# A nanobody against a MADF domain-containing protein

The target is a MADF domain-containing protein from Obtectomera.

Target sequence: MDKEDSIRLIQLYGSFKMLWDSKDPDHLNKSKREDCWRKISKEMKLPIPELKKKLDSLTGSYRREKSKQRKSNITGSGKDSFI

Starting nanobody, numbered sequentially along the chain: QVQLQESGGGLVMTGGSLRLSCAVSGRDSDDLSIAWFRQAPGKEREFVSGMLIIYRFTYSADSVKDRFTISRDKTKNTVYLQMNSLKPEDTAVYYCAADEDFDPGLLVDEDAYDYWGQGTQVTVSS

This is the structural model for those sequences.
């Protein structure tokens, strides 16, 4: 996925407020969430699992999880989540 | 370190316009999400408008989305809040804030922001 596609994914995801805003009345509605993901998948022409993985990378969720793991283990050894 | 300096506040009549500036130093704004928050006297600070800069994604609170526009000048490393059709209820101290995450859900969350400006006063008179 190139830079242009990454920008498009973020913008498309951001247009569905209910997916990311916990105060949205529909945020916990599983059926409506699946509808949003189907629309994103159709527009991007990519499978939903792949889009979710890429989105986590683009939004920094992976980097945030890695930072928490580093803080809990001052000297990184075989306990890192990537081993 | 990231430092933020707001400017452009002042007194304006109802229906008027102001442009606020948030000058970013210490970091390229491409690496940041930047948002404007405001706090009126006796009220809690609230989200106004924000931008995931490198993704060119913007989001504004419903109360201002038709009147306020957030933008960025890359050469000046500065984020702007253009405020049109101002109302007395827009009177507040306006703060810019910056964060390193690009999650739309964190854009509206004041607790997600590590860097804050000192604020600029906007007063809208009738």
């Amino acid at each position: 996925m190139d830079k242009e596609d990454s920008i498009r994914l973020i913008q498309l995801y951001g247009s569905f407020k209910m997916l990311w805003d916990s105060k949205d009345p529909d945020h916990l509605n599983k059926s409506k969430r699946e509808d949003c993901w189907r629309k994103i998948s159709k527009e991007m022409k990519l499978p939903i699992p792949e889009l979710k993985k890429k989105l986590d990378s683009l939004t920094g969720s992976y980097r945030r999880e890695k930072s928490k793991q580093r803080k809990s283990n001052i000297t990184g050894s075989g306990k890192d989540s990537f081993i | 370190q990231v430092q933020l300096q707001e400017s452009g506040g002042g007194l304006v009549m109802t229906g008027g316009s102001l442009r606020l500036s948030c000058a970013v130093s210490g970091r390229d704004s491409d690496d940041l999400s930047i948002a404007w928050f405001r706090q009126a006297p006796g009220k809690e600070r609230e989200f106004v408008s924000g931008m995931l800069i490198i993704y060119r994604f913007t989001y504004s609170a419903d109360s201002v989305k038709d009147r306020f526009t957030i933008s960025r000048d890359k050469t000046k490393n500065t984020v702007y809040l253009q405020m049109n059709s101002l109302k007395p209820e827009d009177t507040a101290v306006y703060y810019c804030a910056a964060d390193e995450d690009f999650d739309p859900g964190l854009l509206v969350d004041e607790d997600a922001y590590d860097y804050w400006g000192q604020g600029t006063q906007v007063t809208v008179s009738s």

Every structure and binding outcome here comes from prediction, and none from measurement.

## CDR2 and the target's first helix

Round 1 makes R56→E in the binder's CDR2. The arginine lies against target I7, and its backbone hydrogen-bonds to target Q11. Introduced into this binder, the edit is predicted to impair binding. E56 only grazes Q11, so the shorter, acidic side chain probably cannot cover I7 as arginine does. R56 stays.

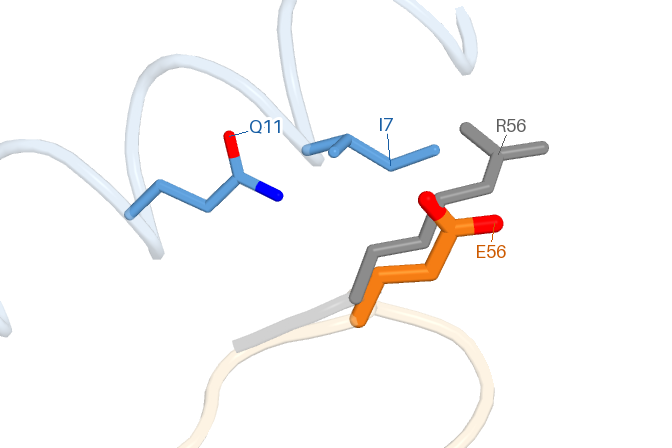
R56→E beside target I7 and Q11, with the old side chain gray, the new one orange and target residues blue. In every panel, a dashed line is a polar contact in that particular model; the text counts only contacts that most of the models share.

Round 2 makes Y55→I. This tyrosine nestles against target I7, I10 and L58, and hydrogen-bonds to the L58 backbone and, through its own backbone, to target Q11. Set against the best design so far, the variant is a far weaker predicted binder. No reliable binding arrangement emerges. Isoleucine is hydrophobic, but probably misses the tyrosine's reach and hydroxyl.

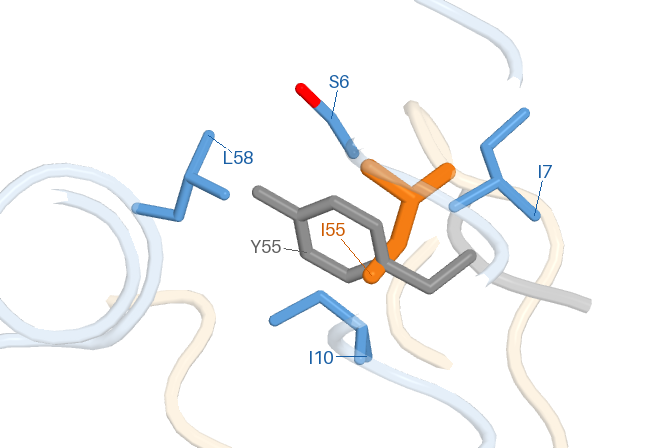
Y55→I with target S6, I7, I10 and L58.

Round 3 makes L52→Y, where the leucine just brushes target I10. With this edit, computed affinity falls steeply. The model cannot place the binder with confidence. A bulky ring may crowd the interface or distort CDR2, so the leucine is kept.

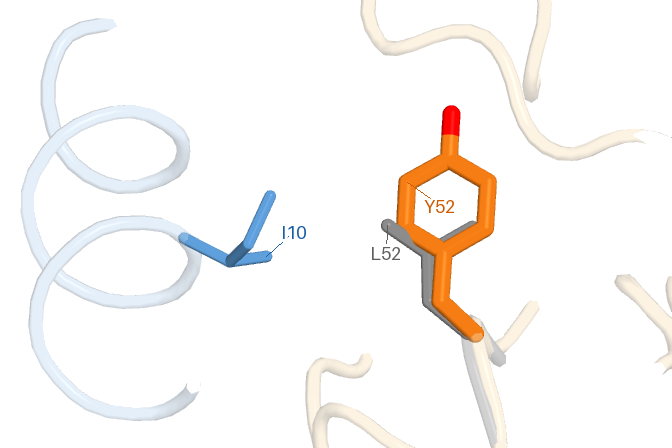
L52→Y near target I10, with the variant laid onto the earlier design's pose.

## Both loops around the target's Y13 and W20

Round 4 makes D103→Q in CDR3, where the aspartate rests against target T59. The variant is predicted to bind about as tightly as the best design so far. Q103 still meets T59, and binder P104 gains contact with target G14. However, binder Y55 stops packing against target L58, and binder F102 loses its backbone hydrogen bond with T59. These changes may roughly cancel, and D103 stays.

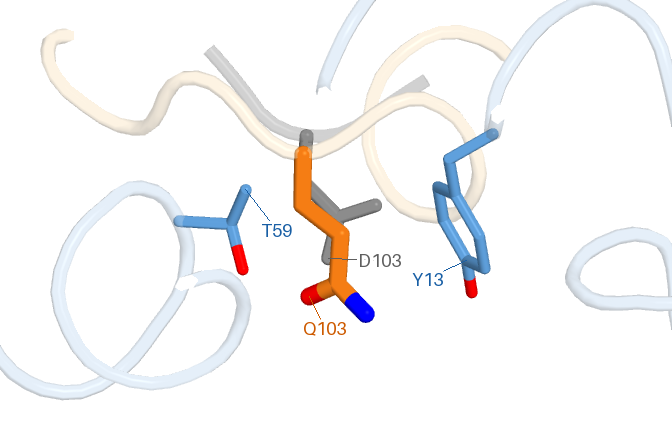
D103→Q with target Y13 and T59.

Round 5 makes Y59→F in CDR2. The tyrosine hydrogen-bonds to target K17 and leans on target W20. The edit is expected to leave the binder binding far less tightly. No trustworthy complex is found. Phenylalanine differs only in lacking the hydroxyl, which suggests that this polar group is needed alongside the ring.

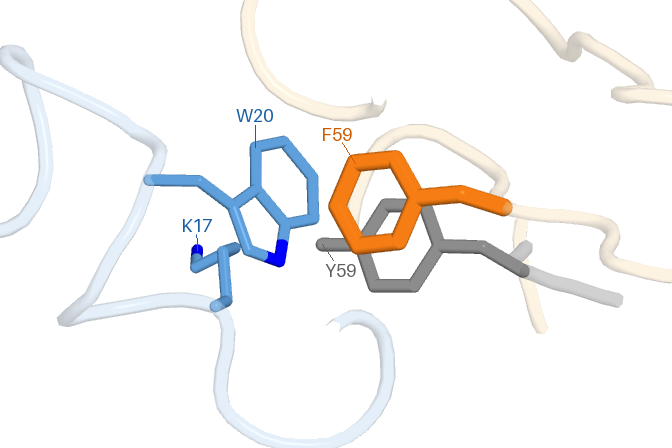
Y59→F with target K17 and W20.

## The target's hydrophobic patch and the base of CDR3

Round 6 makes Y55→N, replacing the ring that sits on target I7, I10 and L58. By prediction, this binder should bind far less avidly than the best design so far. Its position on the target becomes uncertain. Asparagine can donate a hydrogen bond, but is probably too short and polar for this greasy patch.

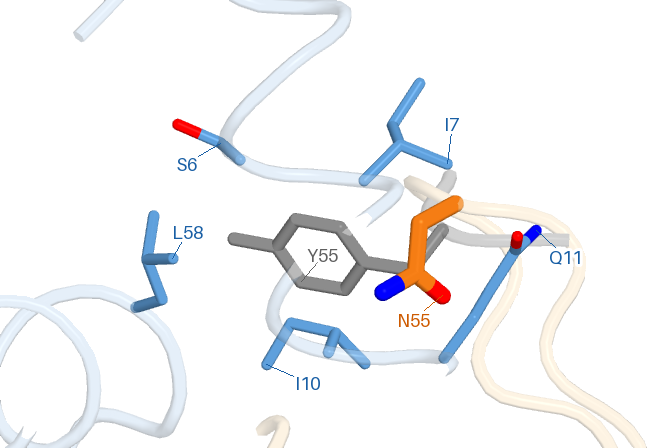
Y55→N with target S6, I7, I10, Q11 and L58, the variant laid onto the earlier design's pose.

Round 7 makes D99→T near the start of CDR3, where the aspartate has no lasting contact with the target. Introducing it improves predicted binding. T99 has no lasting contact either, though binder I54 now packs against target K3. The effect is presumably indirect, perhaps through the shape or charge of this acidic loop. D99→T is carried forward.

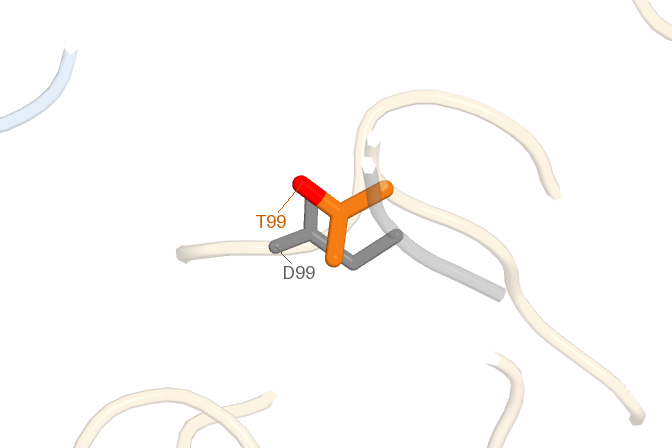
D99→T, with no target residue close enough to draw.

Round 8 makes Y55→S, at the tyrosine that covers target I7, I10 and L58 and bonds to the L58 backbone. Against the best design so far, the variant is a much weaker binder in the model. It has no convincing placement. Serine offers a hydroxyl without the ring that positions it. Together with isoleucine and asparagine, this suggests that neither hydrophobicity nor polarity is enough in a smaller side chain.

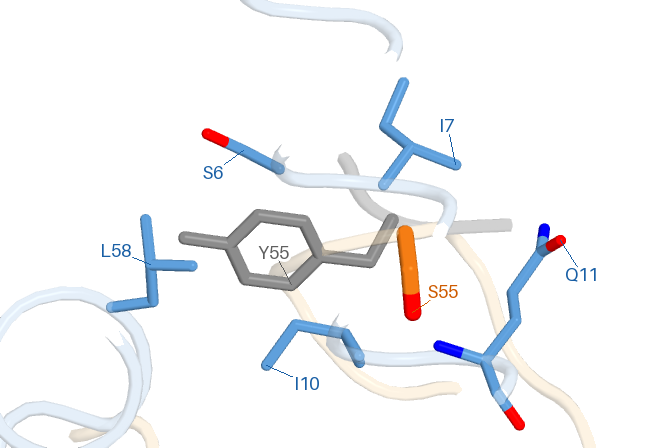
Y55→S with target S6, I7, I10, Q11 and L58, the variant laid onto the earlier design's pose.

## CDR3 along the target's T59 to R64

Round 9 makes D101→G. The aspartate forms a salt bridge with target R64 in the starting design, but now only skims target T59, G60, R63 and R64. With the edit made, predicted affinity is roughly preserved. G101 makes no stable contact, the binder shifts, and its I54 leaves target K3. The side chain seems to contribute little in this design, but without a gain, D101 stays.

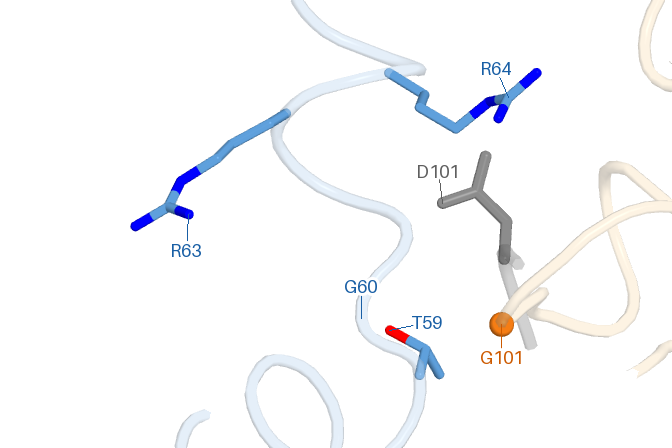
D101→G with target T59, G60, R63 and R64.

Round 10 makes Y113→K late in CDR3, where the tyrosine has no persistent target contact. The variant is predicted to bind more tightly than the best design so far. K113 also lacks such contact, but the binder moves, bringing its V108 onto target W20 and taking its I54 off target K3. The lysine may work by rearranging the loop. Y113→K joins D99→T.

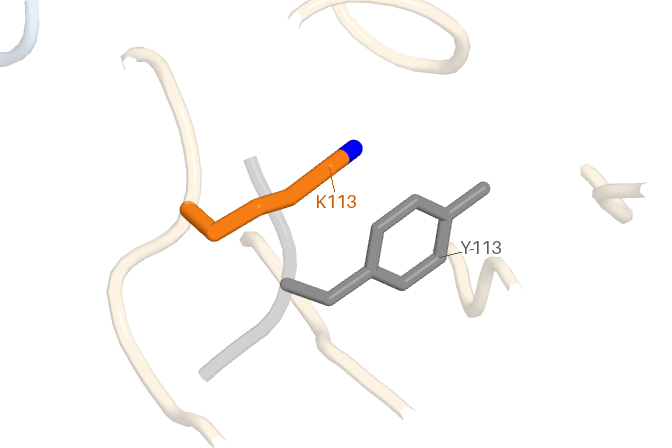
Y113→K, with no target residue close enough to draw.

Round 11 makes F102→L, at a residue whose backbone hydrogen-bonds to the backbone of target T59. The edit probably leaves the binder holding on less tightly, according to the model. L102 keeps that bond and packs against T59, yet the binder shifts: its F57 loses contact with target Q11, and its V108 with target W20. The aromatic ring may help set the angle of approach, and F102 stays.

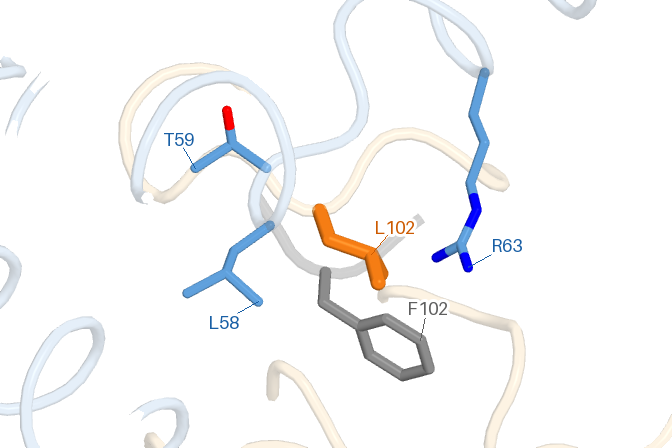
F102→L with target L58, T59 and R63.

Round 12 makes L106→D, where the leucine does not consistently touch the target. This binder is expected to bind more avidly than the best design so far. D106 makes only a glancing contact with target R64. A negative charge plausibly suits the basic surface around target R64 and K68, although no salt bridge from D106 appears. L106→D is carried forward with the two earlier edits.

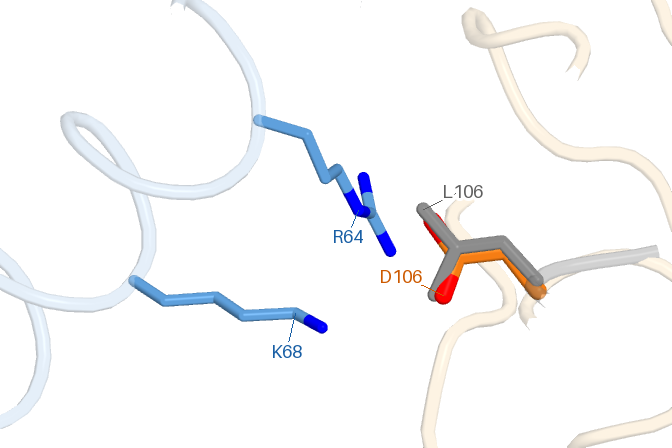
L106→D with target R64 and K68.

## Light contacts near the target's I10 and W20

Round 13 tries L52→Y on this updated design, where the leucine still only brushes target I10. Introduced here, the edit severely impairs predicted binding. As in round 3, no dependable complex results. A residue that hardly meets the target may still have little room to grow.

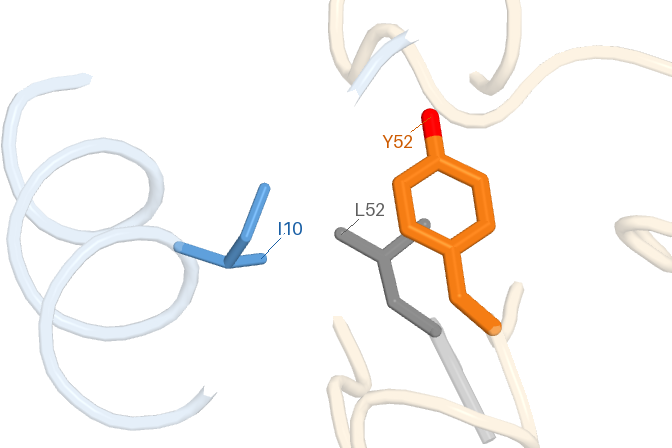
L52→Y with target I10.

Round 14 makes G105→Y in CDR3, where the glycine lightly touches target W20. Compared with the best design so far, the variant is a far weaker computed binder. Y105 packs against W20, and binder D106 gains a salt bridge with target R64, so the contacts do not explain the loss. The loop may need glycine's small size or backbone freedom, and G105 stays.

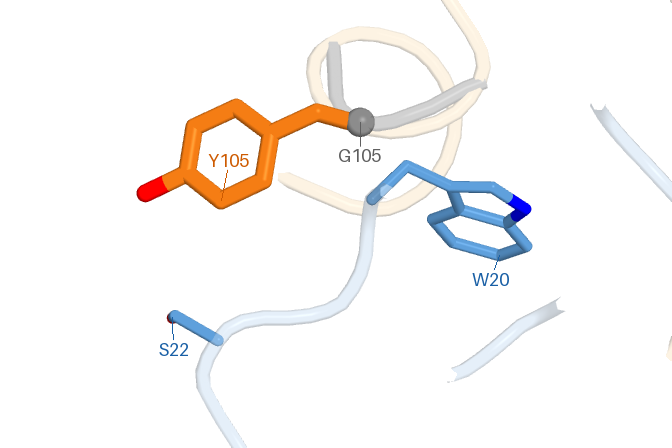
G105→Y with target W20 and S22.

Round 15 makes D103→E. The aspartate now just grazes target W20, T59 and S61. Where this edit is made, modelled affinity holds about level. The longer E103 reaches a hydrogen bond with target Y13, which apparently brings no net benefit. The edit is not kept.

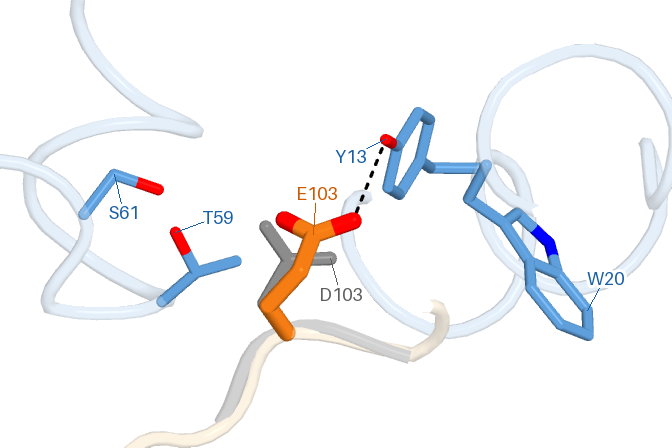
D103→E with target Y13, W20, T59 and S61.

Round 16 makes D103→N, at the same loose contact with target W20, T59 and S61. The variant is predicted to bind about as tightly as the best design so far. N103 hydrogen-bonds to target S61. Since glutamine, glutamate and asparagine all perform much like aspartate, neither charge nor exact length seems important here. D103 stays.

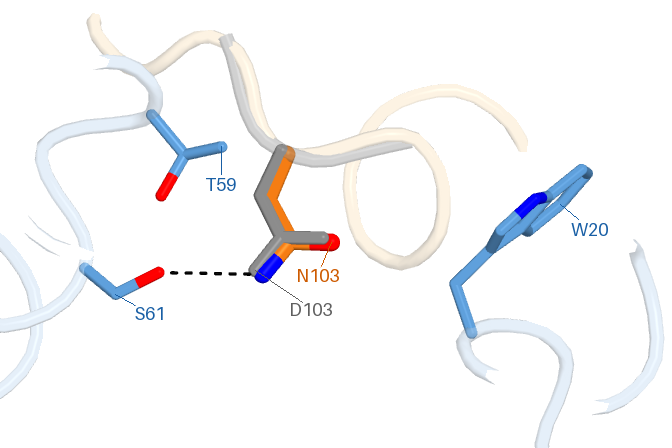
D103→N with target W20, T59 and S61.

## The whole interface

The best design overall is D99→T + Y113→K + L106→D. It is predicted to bind far better than the starting nanobody, with a confidently modelled interface.

Final sequence: QVQLQESGGGLVMTGGSLRLSCAVSGRDSDDLSIAWFRQAPGKEREFVSGMLIIYRFTYSADSVKDRFTISRDKTKNTVYLQMNSLKPEDTAVYYCAATEDFDPGDLVDEDAKDYWGQGTQVTVSS

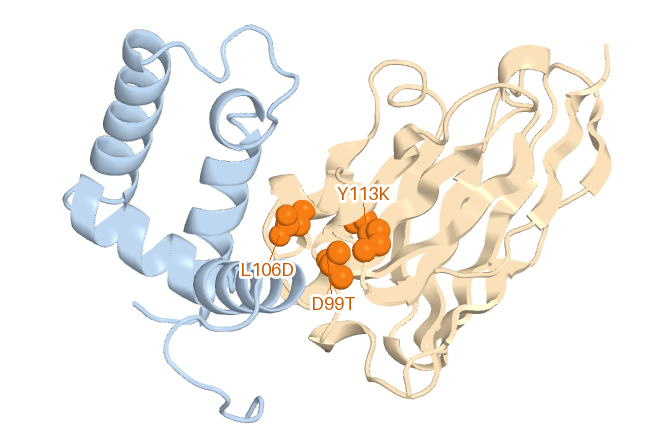
The final complex, with the target pale blue, the binder pale orange and side chains that differ from the start as orange spheres.

In CDR2, the predictions favor tyrosine at binder position 55, covering target I7, I10 and L58 and bonding to the L58 backbone. They favor arginine over glutamate at 56, where it packs on target I7 and, in the final model, pairs with target E4. Binder F57 lies on target Q11 and G14. Position 59, against target K17 and W20, appears to need tyrosine's hydroxyl, although the final model shows only packing there.

In CDR3, phenylalanine is preferred to leucine at 102, beside target T59. Binder P104 meets target Y13 and W20, and binder V108 also rests on W20. Target R64 forms salt bridges with binder D101 and D114 and a hydrogen bond with the backbone of binder A112, though D101 was dispensable when tested earlier. Position 103 accepts several polar side chains. The predicted gains come from positions with little direct contact: threonine at 99, aspartate at 106 and lysine at 113.

The predictions argue against shrinking binder Y55, removing the hydroxyl of Y59, making position 56 acidic, or putting a bulky tyrosine at 52 or 105.